# A nanobody against a cadherin domain of human Fat 4

The nanobody studied here covers a surface of β-strands and adjoining loops on a cadherin domain of human Protocadherin Fat 4. The patch includes a polar histidine–serine loop, the strand that follows it, and neighboring strands where isoleucine lies among asparagine and threonine. All structures and binding effects described are computed, and only experiments could confirm them.

Target sequence: SQSHMSATIPESHSIGSIVRTVSARDRDAAMNGLIKYSISSGNEEGIFAINSSTGILTLAKALDYELCQKHEMTISAIDGGWVARTGYCSVTVNVIDVNDNSPVF

Starting nanobody: QVQLQESGGGLVQPGGSLRLSCAASGFTSSGGYMSWVRQAPGEGREWVSTIILRDGSTYYADSVKGRFTIARDNVKNTLYLLMDSLKSDDTAVYYCARNDEDFGEFKYWGQGTQVTVSS

Predicted complex (target, then binder):
């Protein structure tokens, strides 16, 4: 699986929409589906939410391009199989300025 | 041609139940996802629940988990939100939304249906 993922979304992106799905699979684990996801860093303002069961990354609060153009996060995935393991993936969300549709075009 | 139309909203007492419906027509894609999103008076929008169309998997915001159920009737091409144990905080306009791809911005929105939970 990838150790780094990225997405690019406009600052007008709707709250509740899916930004990206993060998936960590432990092929050695006897209990698939016991993976718990969390955002371990880079989300101190709570802009994003991750579903702990599915790894689906959802926009929880409005984006503001002028405040932050790039959100860099670390996602942890904890496998509760026979031997507990933690995997990490970095996710970068790049924000596009909504005002790019200014009247010059 | 492509339409999402919500219905089933209304006035209900705390602790009550409602079933919202979202009739979908004109869609040709088999992929993507559908969601319920709500907006309370004077507040921003809040995600409620999502179903992934390819595999039928569902998930919920923490504020509604255990009380709400999202379901799809493939024969009627209708999405439901079954709401139990309603609270005053659930008062909002509820929107059905869809994207044809497995992530990204919603392409289609319904017009919304009002749910009011009031003693």
């Amino acid at each position: 699986s990838q150790s780094h993922m990225s997405a690019t979304i406009p600052e007008s992106h709707s709250i509740g929409s899916i930004v990206r799905t993060v998936s960590a699979r432990d092929r050695d684990a006897a209990m698939n589906g016991l993976i718990k996801y969390s955002i371990s860093s880079g989300n101190e303002e709570g802009i994003f939410a991750i579903n702990s069961s599915t790894g689906i990354l959802t926009l929880a609060k409005a984006l503001d391009y002028e405040l932050c153009q790039k959100h860099e996060m670390t996602i942890s995935a904890i496998d509760g199989g026979w031997v507990a393991r933690t995997g990490y993936c970095s996710v970068t969300v790049n924000v596009i300025d909504v005002n790019d549709n200014s009247p010059v075009f | 041609q492509v339409q999402l139309q919500e219905s089933g909203g209304g006035l209900v007492q705390p602790g009550g139940s409602l079933r919202l419906s979202c009739a979908a027509s004109g869609f040709t894609s088999s992929g993507g996802y559908m969601s319920w999103v709500r907006q309370a008076p004077g507040e921003g929008r809040e995600w409620v629940s999502t179903i992934i169309l390819r595999d039928g998997s569902t998930y919920y915001a923490d504020s509604v988990k255990g009380r709400f159920t999202i379901a799809r009737d493939n024969v009627k091409n209708t999405l439901y939100l079954l709401m139990d144990s309603l609270k005053s905080d659930d008062t909002a306009v509820y929107y059905c939304a869809r994207n044809d791809e497995d992530f990204g911005e919603f392409k289609y929105w319904g017009q919304g249906t009002q749910v009011t939970v009031s003693s």

Numbering runs sequentially along each chain and follows no antibody scheme. Each variant is built on the template, the best design so far, and compared with it.

## CDR2 and the residues around target Ile18

Problem: Binder Tyr59, in CDR2, rests against target Asn51 and Ile56. What does Y59W do?

Solution: Predicted binding is improved. Tryptophan keeps both contacts and also reaches target Ile18 and Thr58, so its larger ring plausibly covers the strands more fully. Y59W enters the template.

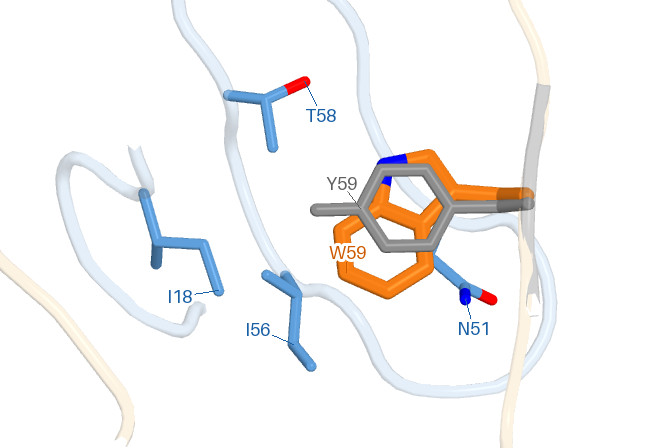
Y59W beside target Ile18, Asn51, Ile56 and Thr58, with the old binder laid onto the new pose (old side chain gray, new orange, target blue). Each close-up shows one of several predicted models, with close polar atoms joined by dashes; some don't hold up in repeat predictions, and the text doesn't count them.

Problem: How does F103L, in CDR3, compare with the template?

Solution: Predicted binding is unchanged. Leucine keeps the phenylalanine's contact with target Ile18 and adds Val19. Elsewhere, binder Ser57 gains a hydrogen bond to target Asn51, while Trp59 leaves target Ile18. A ring seems unnecessary at position 103, but the template stays as it is.

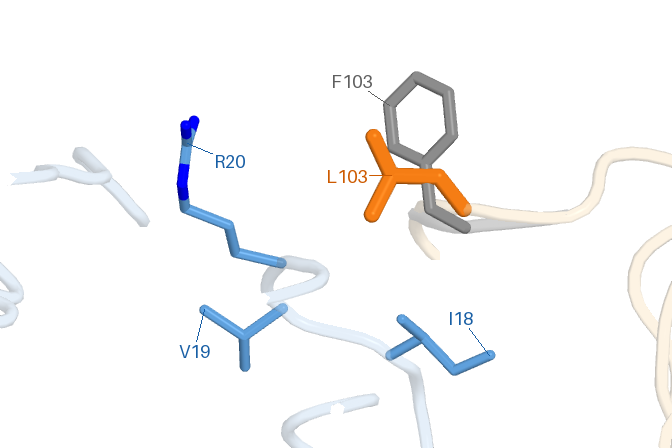
F103L with target Ile18, Val19 and Arg20.

Problem: What follows from Y33N, which puts a small amide in CDR1?

Solution: The variant ranks far worse. Binder Tyr33 lies against target Ser17 and Ile18 and hydrogen-bonds to the Ile18 backbone. With asparagine, no reliable binding arrangement is predicted, probably because the short side chain cannot cover the strand as the ring does.

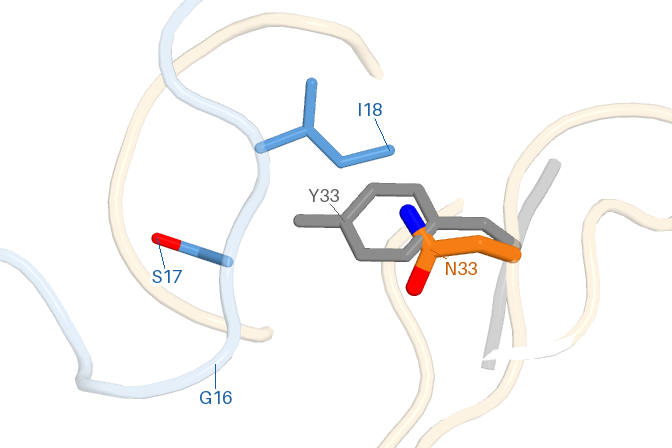
Y33N laid onto the template's pose, with target Gly16, Ser17 and Ile18.

Problem: How do W59L, F103P and F106K fare together?

Solution: They are strongly disfavored by the calculation, which yields no convincing complex. Trp59 spans target Ile18, Asn51, Ile56 and Thr58, Phe103 meets Ile18, and Phe106 covers Ser14, Gly16 and Ser17. Lost aromatic surface, proline's backbone constraint or lysine's charge could each contribute.

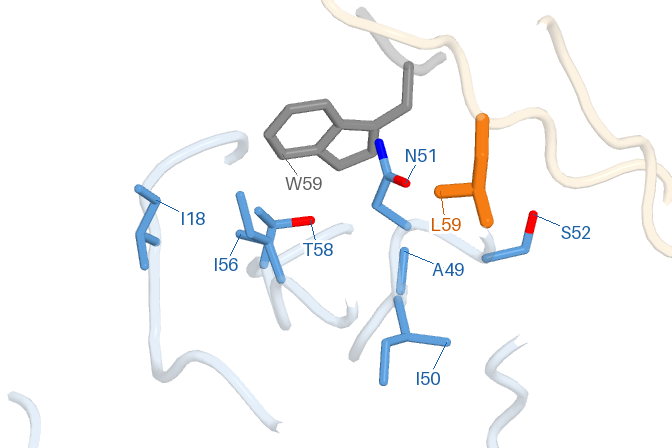
W59L with target Ile18, Asn51, Ile56 and Thr58.

Problem: Binder Ile52, in CDR2, touches target Ile56. What is the effect of I52F?

Solution: Predicted binding is reduced. Phenylalanine keeps target Ile56 and adds Ile18, so the contacts do not explain the loss. Touching more of the target need not mean fitting it better.

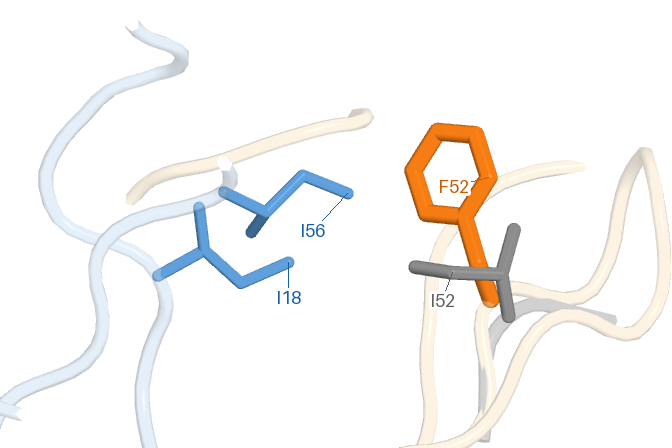
I52F with target Ile18 and Ile56.

## CDR3 at the target loop, CDR2 on the strands

Problem: What happens when F106V shrinks a CDR3 side chain?

Solution: The variant comes out ahead in the prediction. Where phenylalanine contacts target Ser14, Gly16 and Ser17, valine rests on Ser17 and bonds to it through its own backbone. Binder Ser35 now meets target Gly16, and Ser57 and Trp59 hydrogen-bond to target Asn51 and Thr58, respectively, although Trp59 and Phe103 leave target Ile18. The smaller residue may let the surfaces settle together differently. F106V is carried forward.

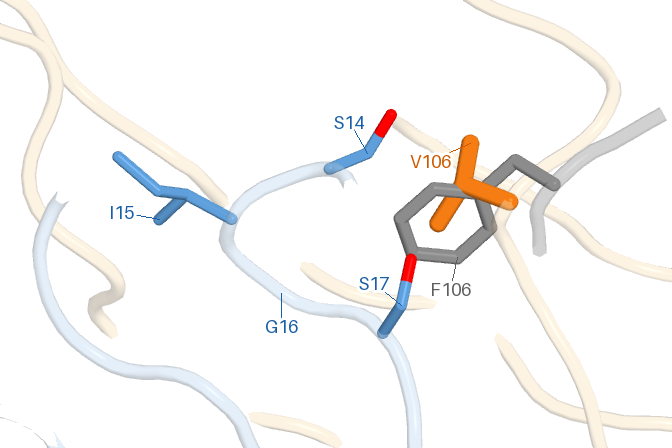
F106V with target Ser14, Ile15, Gly16 and Ser17.

Problem: E105D shortens an acidic side chain in CDR3. How does it rank?

Solution: The edit is predicted to be neutral. Glutamate hydrogen-bonds to target His13 and Ser14 and touches Ser17; aspartate leans on His13 and bonds to the side chain and backbone of Ser14. Binder Val106 gains contact with Ser14, but its hydrogen bond to target Ser17 disappears, as does that of Tyr33 to target Ile18. Gains and losses may cancel, and Glu105 stays.

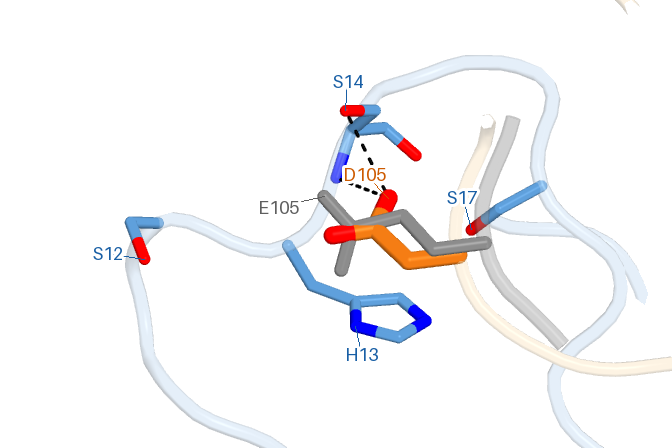
E105D with target Ser12, His13, Ser14 and Ser17.

Problem: With Val106 in place, what does the reversal W59Y do?

Solution: It ranks worse, so Trp59 stays. Tyrosine keeps the contacts with target Asn51, Ile56 and Thr58, including the Thr58 hydrogen bond. Binder Ser57 loses its bond to Asn51, while Trp47 gains target Thr58 and Phe103 regains target Ile18. These exchanges give no clear cause, but both comparisons at position 59 suggest that the broader ring fits better.

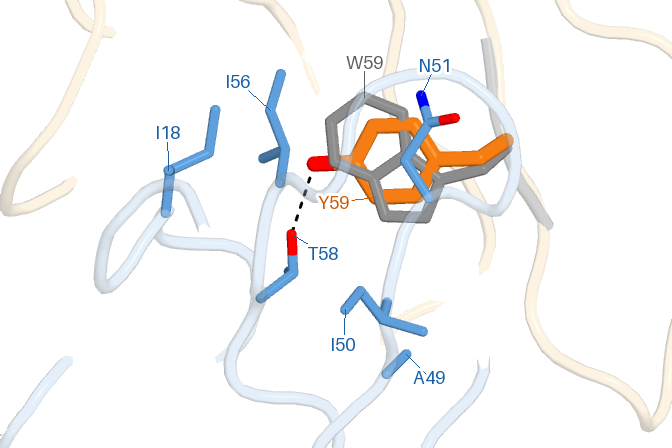
W59Y with target Asn51, Ile56 and Thr58.

Problem: What comes of combining D102N, F103V and E105D in CDR3?

Solution: Predicted binding is improved, and all three edits join the template. Val103 contacts target Ile18, whereas Phe103 has no steady partner in the preceding template. Asp105 again bonds to target Ser14, and Val106 again trades its Ser17 hydrogen bond for contact with Ser14. Residue 102 only grazes Ile18 either way. Since E105D alone is neutral, the gain appears to need at least one other edit, but none can be singled out.

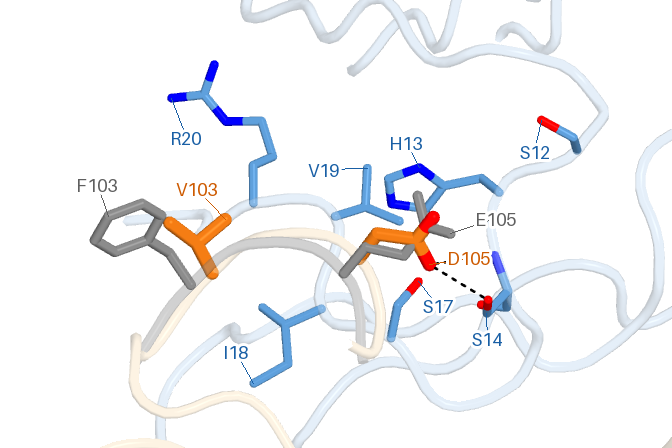
E105D and F103V with target His13, Ser14, Ser17, Ile18 and Val19.

## Target Gly16 and the surfaces on either side

Problem: How does the design respond to S35W in CDR1?

Solution: The edit is predicted to be strongly deleterious. Binder Ser35 sits against target Gly16 and hydrogen-bonds to its backbone, while the tryptophan variant cannot be placed with confidence. Glycine permits a close approach, which probably leaves no room for a bulky ring.

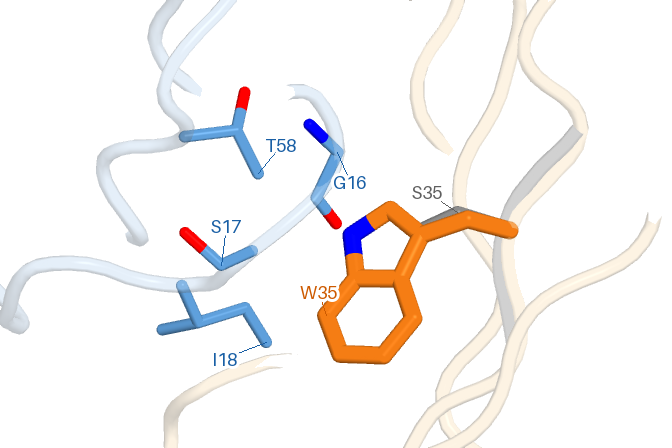
S35W laid onto the template's pose, with target Gly16, Ser17, Ile18 and Thr58.

Problem: Where do W59F, V103L and D105H leave the design?

Solution: It falls far behind in the prediction, with no dependable pose. Phenylalanine cannot make Trp59's hydrogen bond to target Thr58, leucine alters the shape facing target Ile18, and histidine removes the carboxylate bonded to target Ser14. Leucine is tolerated at 103 in an earlier template, which casts suspicion on the other edits without settling the cause.

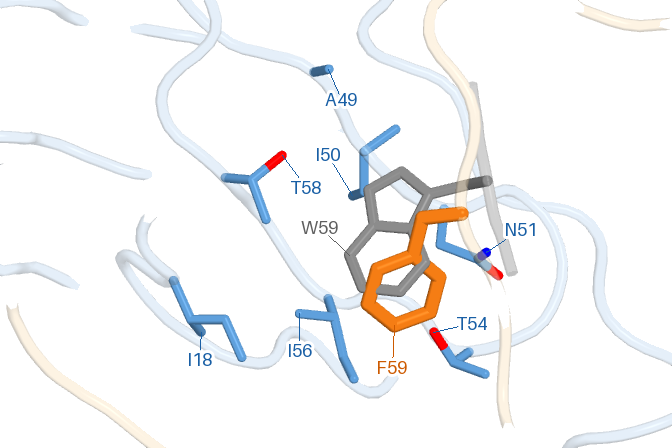
W59F with target Asn51, Ile56 and Thr58.

## The His13–Ser14 loop and the interface rim

Problem: What does D105Y do on its own?

Solution: Predicted binding is greatly reduced. Tyrosine only brushes target His13 and Ser17, and the aspartate's bonds to Ser14 are gone. The nanobody shifts, separating Ser35 from target Gly16 and breaking the backbone hydrogen bond between binder Gly104 and target Ile18. The acid seems to help hold CDR3 in register.

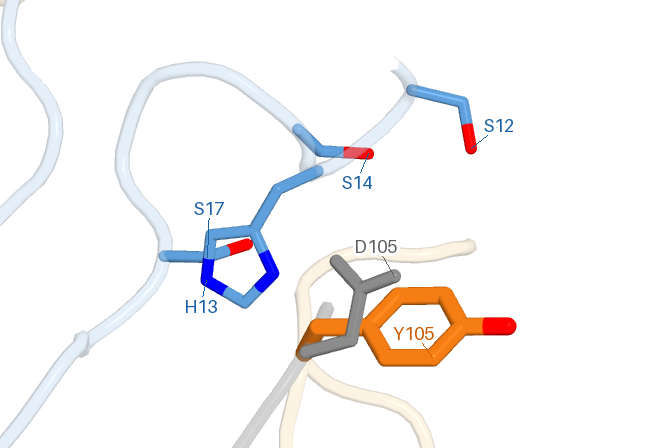
D105Y with target Ser12, His13, Ser14 and Ser17.

Problem: N102E adds a negative charge to CDR3. What is the result?

Solution: The variant ranks about the same and is not adopted. Both side chains merely skim target Ile18, so the charge probably has little to interact with.

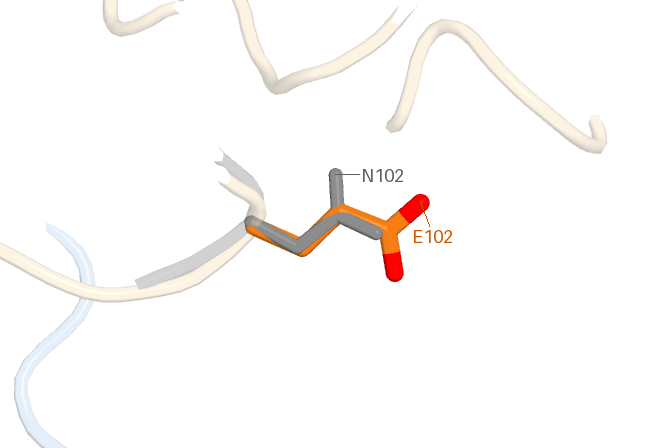
N102E, with no target residue close enough to draw.

Problem: How does a variant carrying Y33N, T50V and D105G perform?

Solution: It ranks far worse, and no trustworthy complex emerges. It gives up the Tyr33 ring on target Ser17 and Ile18 and the Asp105 side chain at target His13 and Ser14. Binder Thr50, in CDR2, has only marginal contact with target Gly16 and Thr58. Y33N is damaging alone in an earlier template and might suffice here, but the effects cannot be separated.

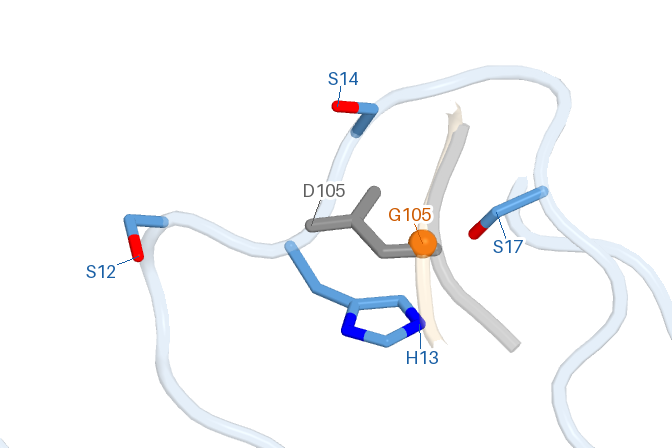
D105G laid onto the template's pose, with target Ser12, His13, Ser14 and Ser17.

Problem: How does D105W compare with the template?

Solution: The calculation strongly disfavors it. Aspartate's contacts with target His13 and Ser14 give way to a complex too uncertain to interpret. As with tyrosine, a large ring seems a poor substitute for a carboxylate that accepts hydrogen bonds from this loop.

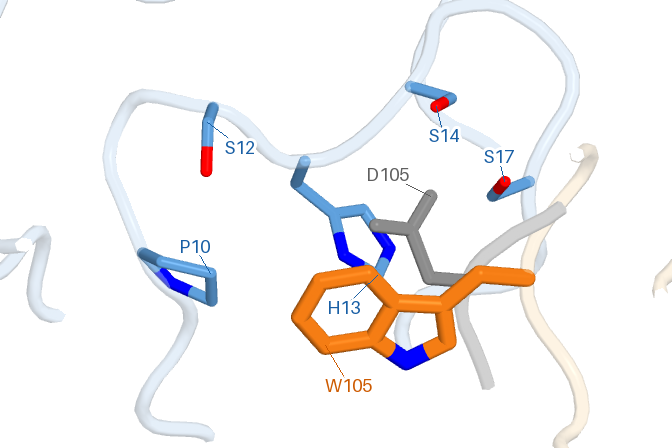
D105W with target Pro10, Ser12, His13, Ser14 and Ser17.

Problem: What is the effect of T58K in the binder's CDR2?

Solution: Predicted binding is unchanged, and the template is kept. Threonine and lysine both scarcely reach target Asn51, which suggests that this side chain lies outside the working interface despite adjoining Trp59.

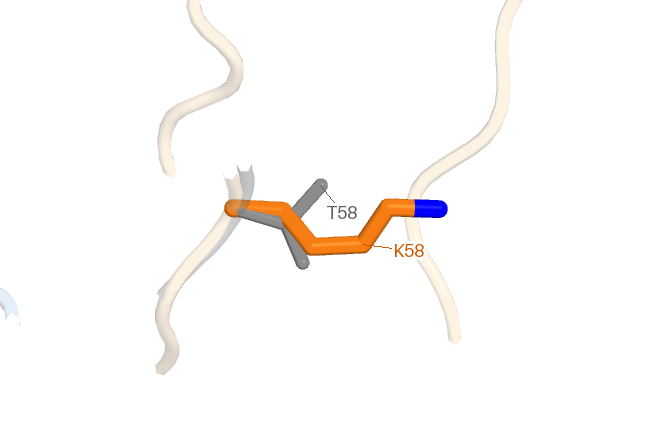
Binder edit T58K, with no target residue close enough to draw.

## The whole interface

The best design carries Y59W, D102N, F103V, E105D and F106V. It ranks far better than the starting nanobody, and its interface is predicted with confidence.

Final nanobody: QVQLQESGGGLVQPGGSLRLSCAASGFTSSGGYMSWVRQAPGEGREWVSTIILRDGSTWYADSVKGRFTIARDNVKNTLYLLMDSLKSDDTAVYYCARNDENVGDVKYWGQGTQVTVSS

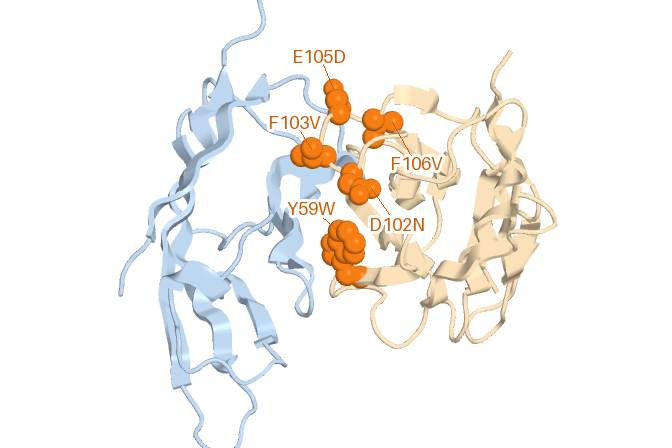
The final complex, with the target pale blue, the binder pale orange and side chains that differ from the start as orange spheres.

Over target Asn51, Ile56 and Thr58, the predictions favor tryptophan at binder position 59, with isoleucine preferred to phenylalanine at 52 and Ser57 bonding to Asn51. Along target Gly16 to Ile18, they favor an aromatic Tyr33, a small Ser35 and a compact Val106, while Gly104 pairs with the target backbone and Val103 supplies a hydrophobic contact. At the His13–Ser14 loop, they favor an acid at binder position 105, either aspartate or glutamate. Framework Val37 and Trp47 also touch the target, though no variant tests them.

The edits to avoid, according to the calculation, are bulky rings at binder positions 35 and 105 and a small amide in place of Tyr33. Binder positions 58 and 102, on the rim, accept the charged residues tried with no predicted gain or loss.